# Tuning an antibody against a biotin carboxyl carrier protein

The starting design is an antibody Fv that sits across several strands and the adjoining loops of its target, the biotin carboxyl carrier protein subunit of acetyl-CoA carboxylase from an unclassified Bradyrhizobium. All structures and binding outcomes here are computed predictions, not measurements.

Target: MNKQLYARLDGLLYDVCVKAGQKVQTGEVLYVIEAAKSQLSVKAPYSGTISQVRRGAGETLSATDVVMELDAEDAAA

Starting design: VH: DVQLQESGPSLVKPSQTLSLTCSVTGDSGKVKVGSWIRKFPGNRLEYMGYVTKDGKAFYNPSLKSRISITRDTSKNQYYLDLNSVTTEDTATYYCANYTPEYWGQGTLVTVSA VL: DIVLTQSPATLSVTPGNSVSLSCRASQSIDDLVHWYQQKSHESPRLLIKATNNLASGIPSRFSGSGSGTDFTLSINSVETEDFGMYFCQQFSIRQPTFGGGTKLEIK

The two are predicted to dock like this:
Amino acid sequence: MNKQLYARLDGLLYDVCVKAGQKVQTGEVLYVIEAAKSQLSVKAPYSGTISQVRRGAGETLSATDVVMELDAEDAAA
Amino acid sequence: DVQLQESGPSLVKPSQTLSLTCSVTGDSGKVKVGSWIRKFPGNRLEYMGYVTKDGKAFYNPSLKSRISITRDTSKNQYYLDLNSVTTEDTATYYCANYTPEYWGQGTLVTVSA
Amino acid sequence: DIVLTQSPATLSVTPGNSVSLSCRASQSIDDLVHWYQQKSHESPRLLIKATNNLASGIPSRFSGSGSGTDFTLSINSVETEDFGMYFCQQFSIRQPTFGGGTKLEIK
């Protein structure tokens, strides 16, 4: 099941730590946003495969920007 | 493909300002945020700060009173100014992108009377 | 400031053997560590992102592990091109810091 992962806050995309096609586990760091005074890591909410990466390091994000997409293994429950 | 290249003086006298330029060629979209990092004798690396494409900067607090990082987007260049240098500022200076993932070749700057 | 302590300072190895390089943080940094290689007269090269994610073009003999305060870079079957300096970098706070480095040299 494909899930879009949003920035959810304004900031700079510090880094994207995973690649399209990569398998990830729940809790794995996917990307990091520099917001205000700290780095905020966004972690995989489900295990699955990264289907698309839409943004790269140094991009300015608004809260509604999609950073990447996750094809989740078990989001149907 | 992106290339970053540092340029500027290799020798600066104490109390002067060290001024360096980073020129970005090729896929300059990979350097939306430009940073400066330096490597001291003895292999210690220090992140100095960055400038965004909008011209906003962040500086290492230990350098904040002495450092300025600026950019000229029309030239695909960004700049380091480090004021009031001492011999402790002798280092190899690198420009790089935000992560940093893409680095210049580095330029050695010696601060000596 | 977050201090990263790398050990050992120098590691001597015969090519073909495997090694592990340590990076310890002065406070928890979650998984937010990058690893870099720097050979003589070259710029640093990003190896590993966020503890265990191999950067583009990096051979699979490199891997990373750890969490919190203790992190490891592992090189399986060291090759002659792998000798040089290795640095860890934290990015858990806005001011990134680097470890003091480990020199990997031929035994």

Numbering runs sequentially along each chain. Binder residues are marked VH or VL, and unmarked residues belong to the target.

At the center, VH Tyr98 and VL Phe91 rest against the target's Tyr14. Glu34 takes hydrogen bonds from VH Tyr50 and VH Tyr98 and forms a salt bridge with VL Arg94, while Asp15 pairs with VL Lys49. This design is the first reference, and any mutant that beats the reference replaces it.

## 1. VH tyrosine 98 to arginine

Were the binder to take on this CDR-H3 substitution, the predicted result would be better binding. The tyrosine touches Leu12, Leu13, Tyr14 and Gly58. Arginine keeps only Tyr14 among these, but turns the hydrogen bond with Glu34 into a salt bridge. Matching that charge probably outweighs the lost packing. This mutant becomes the reference.

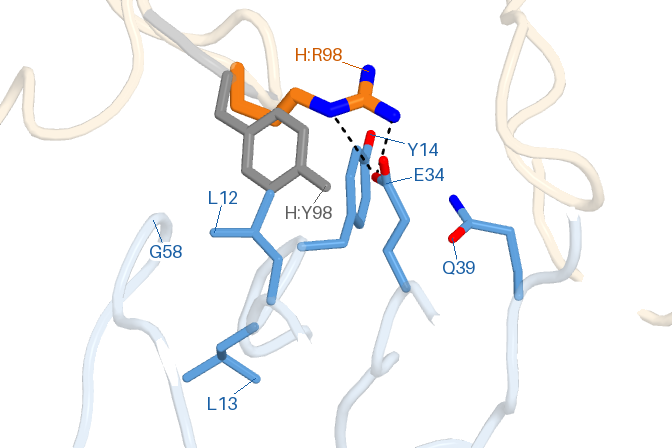
VH tyrosine 98 (gray) to arginine (orange), with target residues including Leu12, Tyr14 and Glu34 in blue. Dashes in these pictures mark polar contacts in a single prediction; the description keeps to bonds found in a majority of the models.

## 2. VL arginine 94 to alanine

It seems that this CDR-L3 substitution is highly unfavorable to predicted binding. The arginine lies along Glu34, pairs with its charge and hydrogen-bonds to the Ala36 backbone. Alanine's methyl group can replace none of this, a likely reason the mutant cannot be placed reliably on the target.

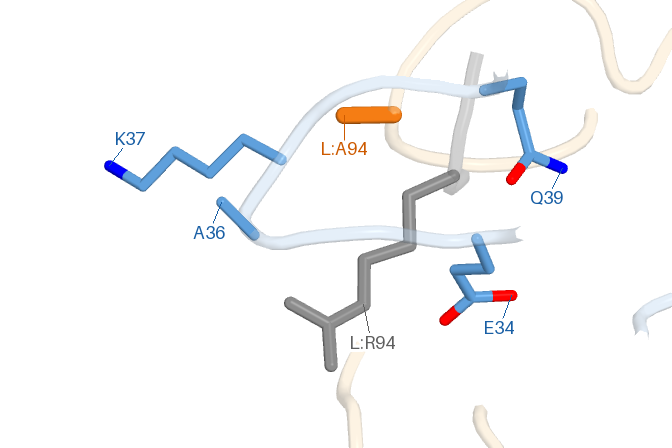
VL arginine 94 to alanine, overlaid on the reference pose near Glu34 and Ala36.

## 3. VL leucine 32 to phenylalanine, asparagine 53 to arginine and arginine 94 to alanine

These substitutions are expected to lower affinity sharply. In the reference, VL Leu32 touches Val29 and Ser41, and VL Asn53 hydrogen-bonds to Gln22. The mutant's position is too uncertain to show what replaces them. VL Ala94 could account for the loss alone, so its companions cannot be judged.

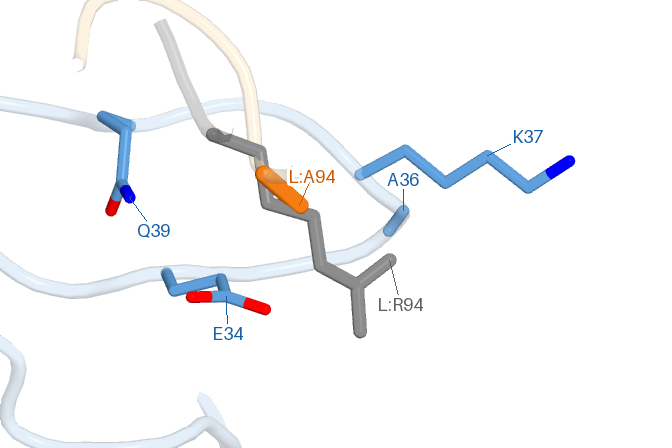
VL arginine 94 to alanine, with Glu34, Ala36 and Lys37.

## 4. VH threonine 99 to asparagine

With this CDR-H3 substitution, modelled binding would weaken. Threonine sits against Asp15 and hydrogen-bonds to it, while its backbone bonds to Tyr14. Asparagine retains only the Asp15 bond, and VL His34 switches from Tyr14 to Asp15. In this setting, a looser hold on Tyr14 may be the cost.

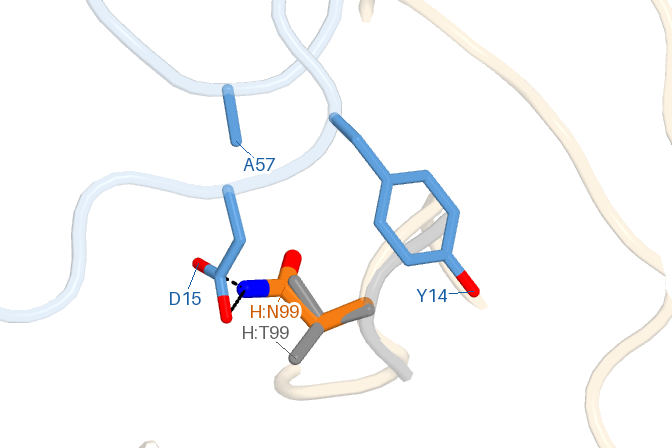
VH threonine 99 to asparagine, beside Tyr14 and Asp15.

## 5. VL phenylalanine 91 to tyrosine

Placed in the reference, this CDR-L3 substitution appears unfavorable to predicted binding. The ring still meets Tyr14 and Val32 but leaves Cys17, and VH Thr99 lets go of Asp15. A new backbone bond between VL Ser92 and Gln39 apparently does not compensate. The added hydroxyl may fit awkwardly among these largely nonpolar neighbors.

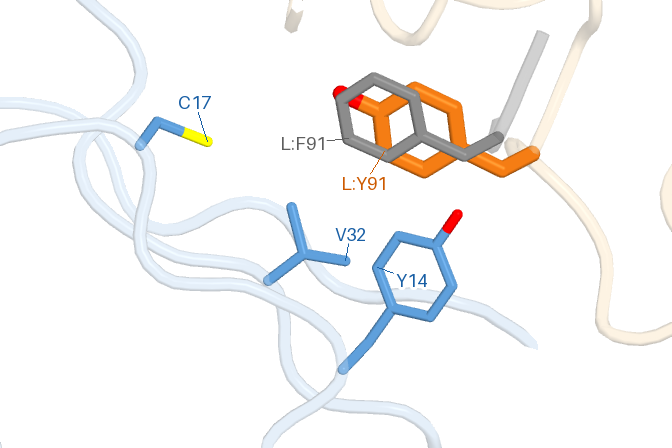
VL phenylalanine 91 to tyrosine, among Tyr14, Cys17 and Val32.

## 6. VH threonine 99 to asparagine, VL asparagine 53 to arginine and VL phenylalanine 91 to tyrosine

This combination is expected to leave affinity about the same. VL Arg53, in CDR-L2, trades the Gln22 hydrogen bond for a salt bridge with Glu28 and a bond to the Val29 backbone. VH Asn99 bonds to both Tyr14 and Asp15, while VL Tyr91 touches only Tyr14. Since those two substitutions each hurt alone, the arginine may be offsetting them. The reference stays.

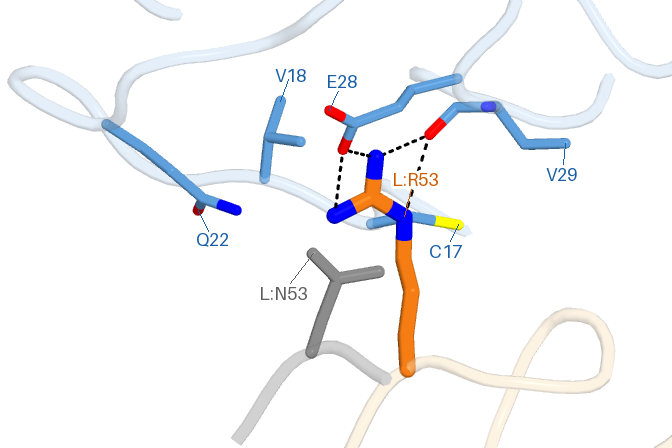
VL asparagine 53 to arginine, with Gln22, Glu28 and Val29.

## 7. VH threonine 99 to asparagine, VL leucine 32 to phenylalanine and VL asparagine 53 to arginine

Were the binder to adopt all three, predicted binding would improve. VH Asn99 leaves Asp15 for Tyr14, keeping the old backbone bond, nestling against the residue and adding a bond to its main chain. In CDR-L1, VL Phe32 meets Gln39 instead of Val29 and Ser41, while VL Arg53 lies against Cys17 instead of bonding to Gln22.

Elsewhere, a repulsive pairing of VH Glu101 with Asp15 disappears, though so does a salt bridge between VL Asp30 and Lys43. No single substitution can take the credit, and all three enter the new reference.

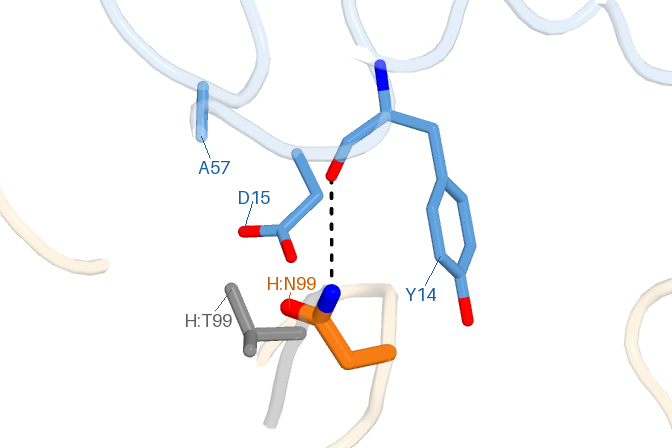
VH threonine 99 to asparagine, with Tyr14, Asp15 and Ala57.

## 8. VL arginine 94 to alanine

In the new reference, this substitution again seems very damaging to modelled binding. It removes the arginine's salt bridge with Glu34, and no dependable binding arrangement emerges. The gains elsewhere apparently cannot cover for this side chain.

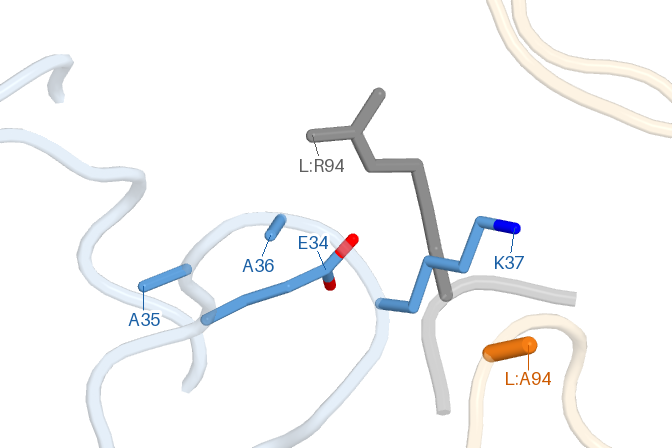
VL arginine 94 to alanine, near Glu34, Ala35 and Ala36.

## 9. VH arginine 98 to isoleucine, VL phenylalanine 91 to isoleucine and VL arginine 94 to tyrosine

Together these are expected to lower affinity greatly. Both arginines that pair with Glu34 become uncharged, and the ring against Tyr14 is gone. Leaving the acid without positive partners is a plausible cause, but the effects cannot be separated, and the complex is too uncertain to read.

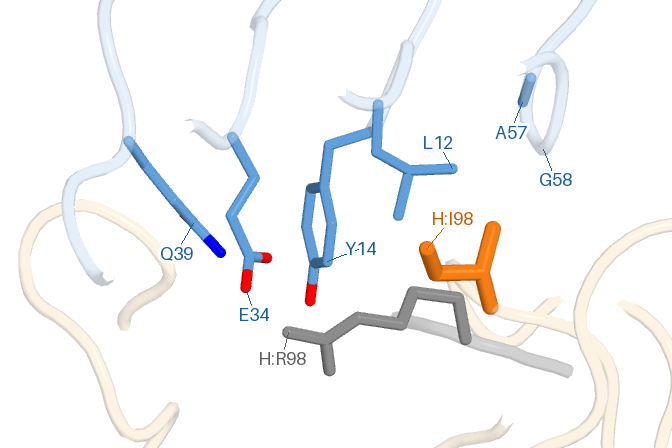
VH arginine 98 to isoleucine, with Leu12, Tyr14 and Glu34.

## 10. VL phenylalanine 32 to tyrosine

Making this substitution would bring a large predicted loss of binding. Phenylalanine leans on Gln39, whereas the tyrosine mutant has no trustworthy placement. The hydroxyl might be crowded or lack a partner, but the contacts do not explain so large an effect.

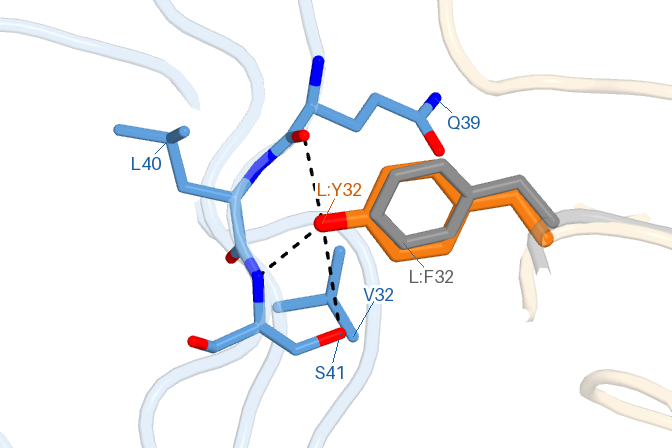
VL phenylalanine 32 to tyrosine, near Val32, Gln39 and Ser41.

## 11. VL serine 92 to lysine

It seems that this CDR-L3 substitution is favorable to predicted binding. Lysine preserves serine's backbone-to-backbone hydrogen bond with Gln39, and its backbone gains a bond to Ser38. No salt bridge appears, so the benefit may come from how the loop sits. This mutant becomes the reference.

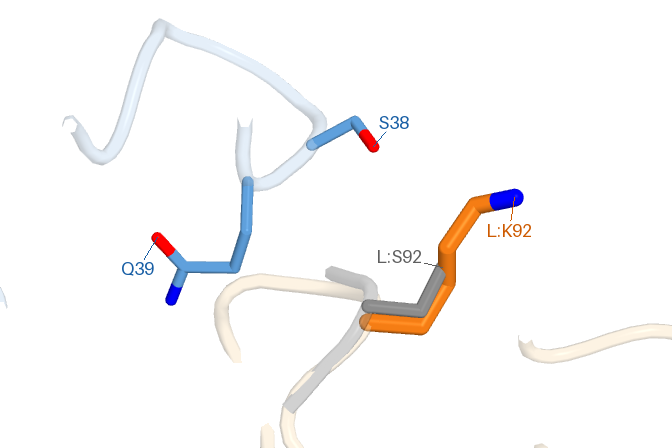
VL serine 92 to lysine, beside Ser38 and Gln39.

## 12. VL arginine 94 to lysine

This substitution is expected to leave affinity essentially intact. Lysine still lies against Glu34, losing the salt bridge but gaining a main-chain hydrogen bond with Lys37. Set beside the alanine mutants, this suggests that a long, positive side chain matters more than the exact bridge. The reference keeps arginine.

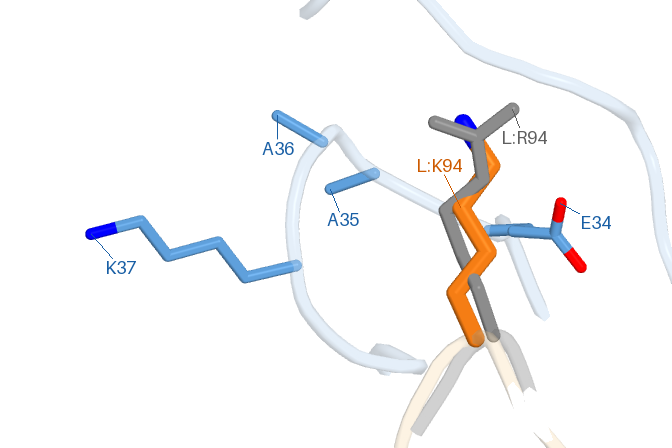
VL arginine 94 to lysine, with Glu34 and Lys37.

## 13. VH tyrosine 50 to tryptophan

Were CDR-H2 to carry this substitution, computed binding would decline. Tyrosine both covers Leu12 and hydrogen-bonds to Glu34. The bulkier tryptophan does neither and only grazes Glu34, suggesting that the site suits a smaller ring tipped with a hydroxyl.

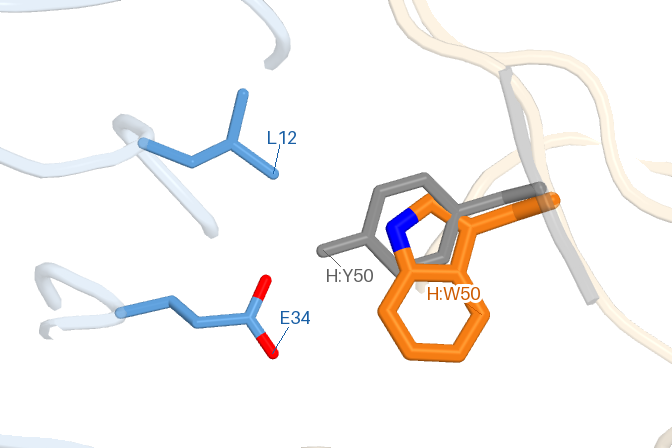
VH tyrosine 50 to tryptophan, beside Leu12 and Glu34.

## 14. VL phenylalanine 91 to leucine

This substitution looks strongly unfavorable to predicted binding. In the current reference, phenylalanine spans Tyr14 and Gln39, with its backbone bonded to the latter. Leucine reaches only Tyr14, and VH Asn99 loses its bond to the Tyr14 main chain. Hydrophobicity alone seems insufficient without the broad, flat ring.

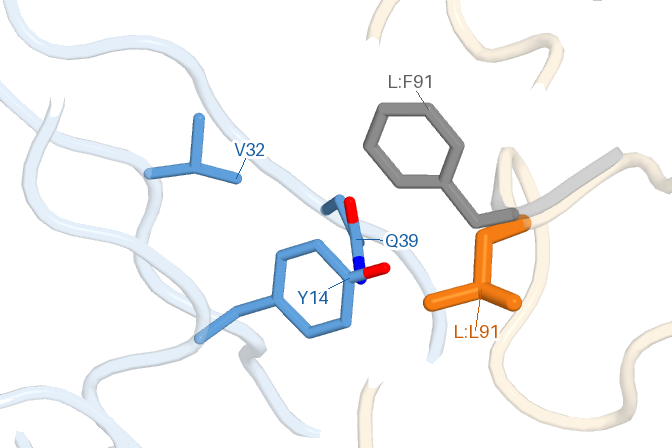
VL phenylalanine 91 to leucine, with Tyr14, Val32 and Gln39.

## 15. VL histidine 34 to tyrosine

This CDR-L1 substitution is expected to reduce affinity severely. Histidine hydrogen-bonds to Tyr14, whereas tyrosine merely presses against it, and VL Phe91 stops resting on Gln39. The larger ring may disturb the center of the interface more than new bonds from VL Arg94 to the Ala36 and Lys37 backbones can repay.

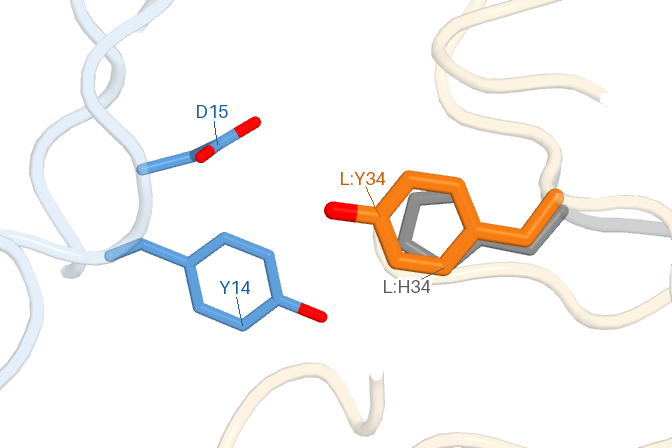
VL histidine 34 to tyrosine, near Tyr14 and Asp15.

## What this target wants

The best design is mutant 11, predicted to bind far better than the start. It carries VH Arg98, VH Asn99, VL Phe32, VL Arg53 and VL Lys92.

Its sequence: VH: DVQLQESGPSLVKPSQTLSLTCSVTGDSGKVKVGSWIRKFPGNRLEYMGYVTKDGKAFYNPSLKSRISITRDTSKNQYYLDLNSVTTEDTATYYCANRNPEYWGQGTLVTVSA VL: DIVLTQSPATLSVTPGNSVSLSCRASQSIDDFVHWYQQKSHESPRLLIKATNRLASGIPSRFSGSGSGTDFTLSINSVETEDFGMYFCQQFKIRQPTFGGGTKLEIK

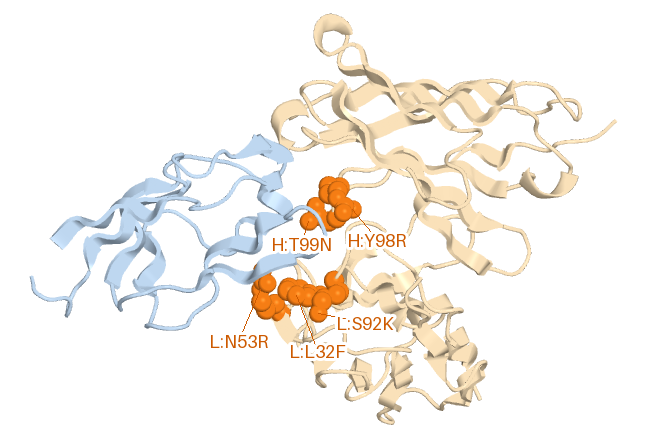
The whole final complex, with the target pale blue, the binder pale orange and the changed side chains as orange spheres.

The predictions favor positive side chains around the target's acids. Glu34 is best served by arginine at VH 98 and arginine or lysine at VL 94, with VH Tyr50 adding a hydrogen bond while covering Leu12. In the best design, Asp15 pairs with VL Lys49 and VL Arg53.

Around Tyr14 and Gln39, they favor a precise fit: a hydrogen-bonding histidine at VL 34, phenylalanines at VL 32 and VL 91, and lysine at VL 92, whose backbone meets Ser38 and Gln39. VH Asn99 also holds Tyr14, but is favored only in combination, alongside VL Phe32 and VL Arg53.

They argue against cutting VL 94 down to alanine, enlarging the rings at VH 50 or VL 34, and replacing the VL 91 ring with leucine. Even a hydroxyl, added on its own to either of those phenylalanines, is predicted to weaken binding.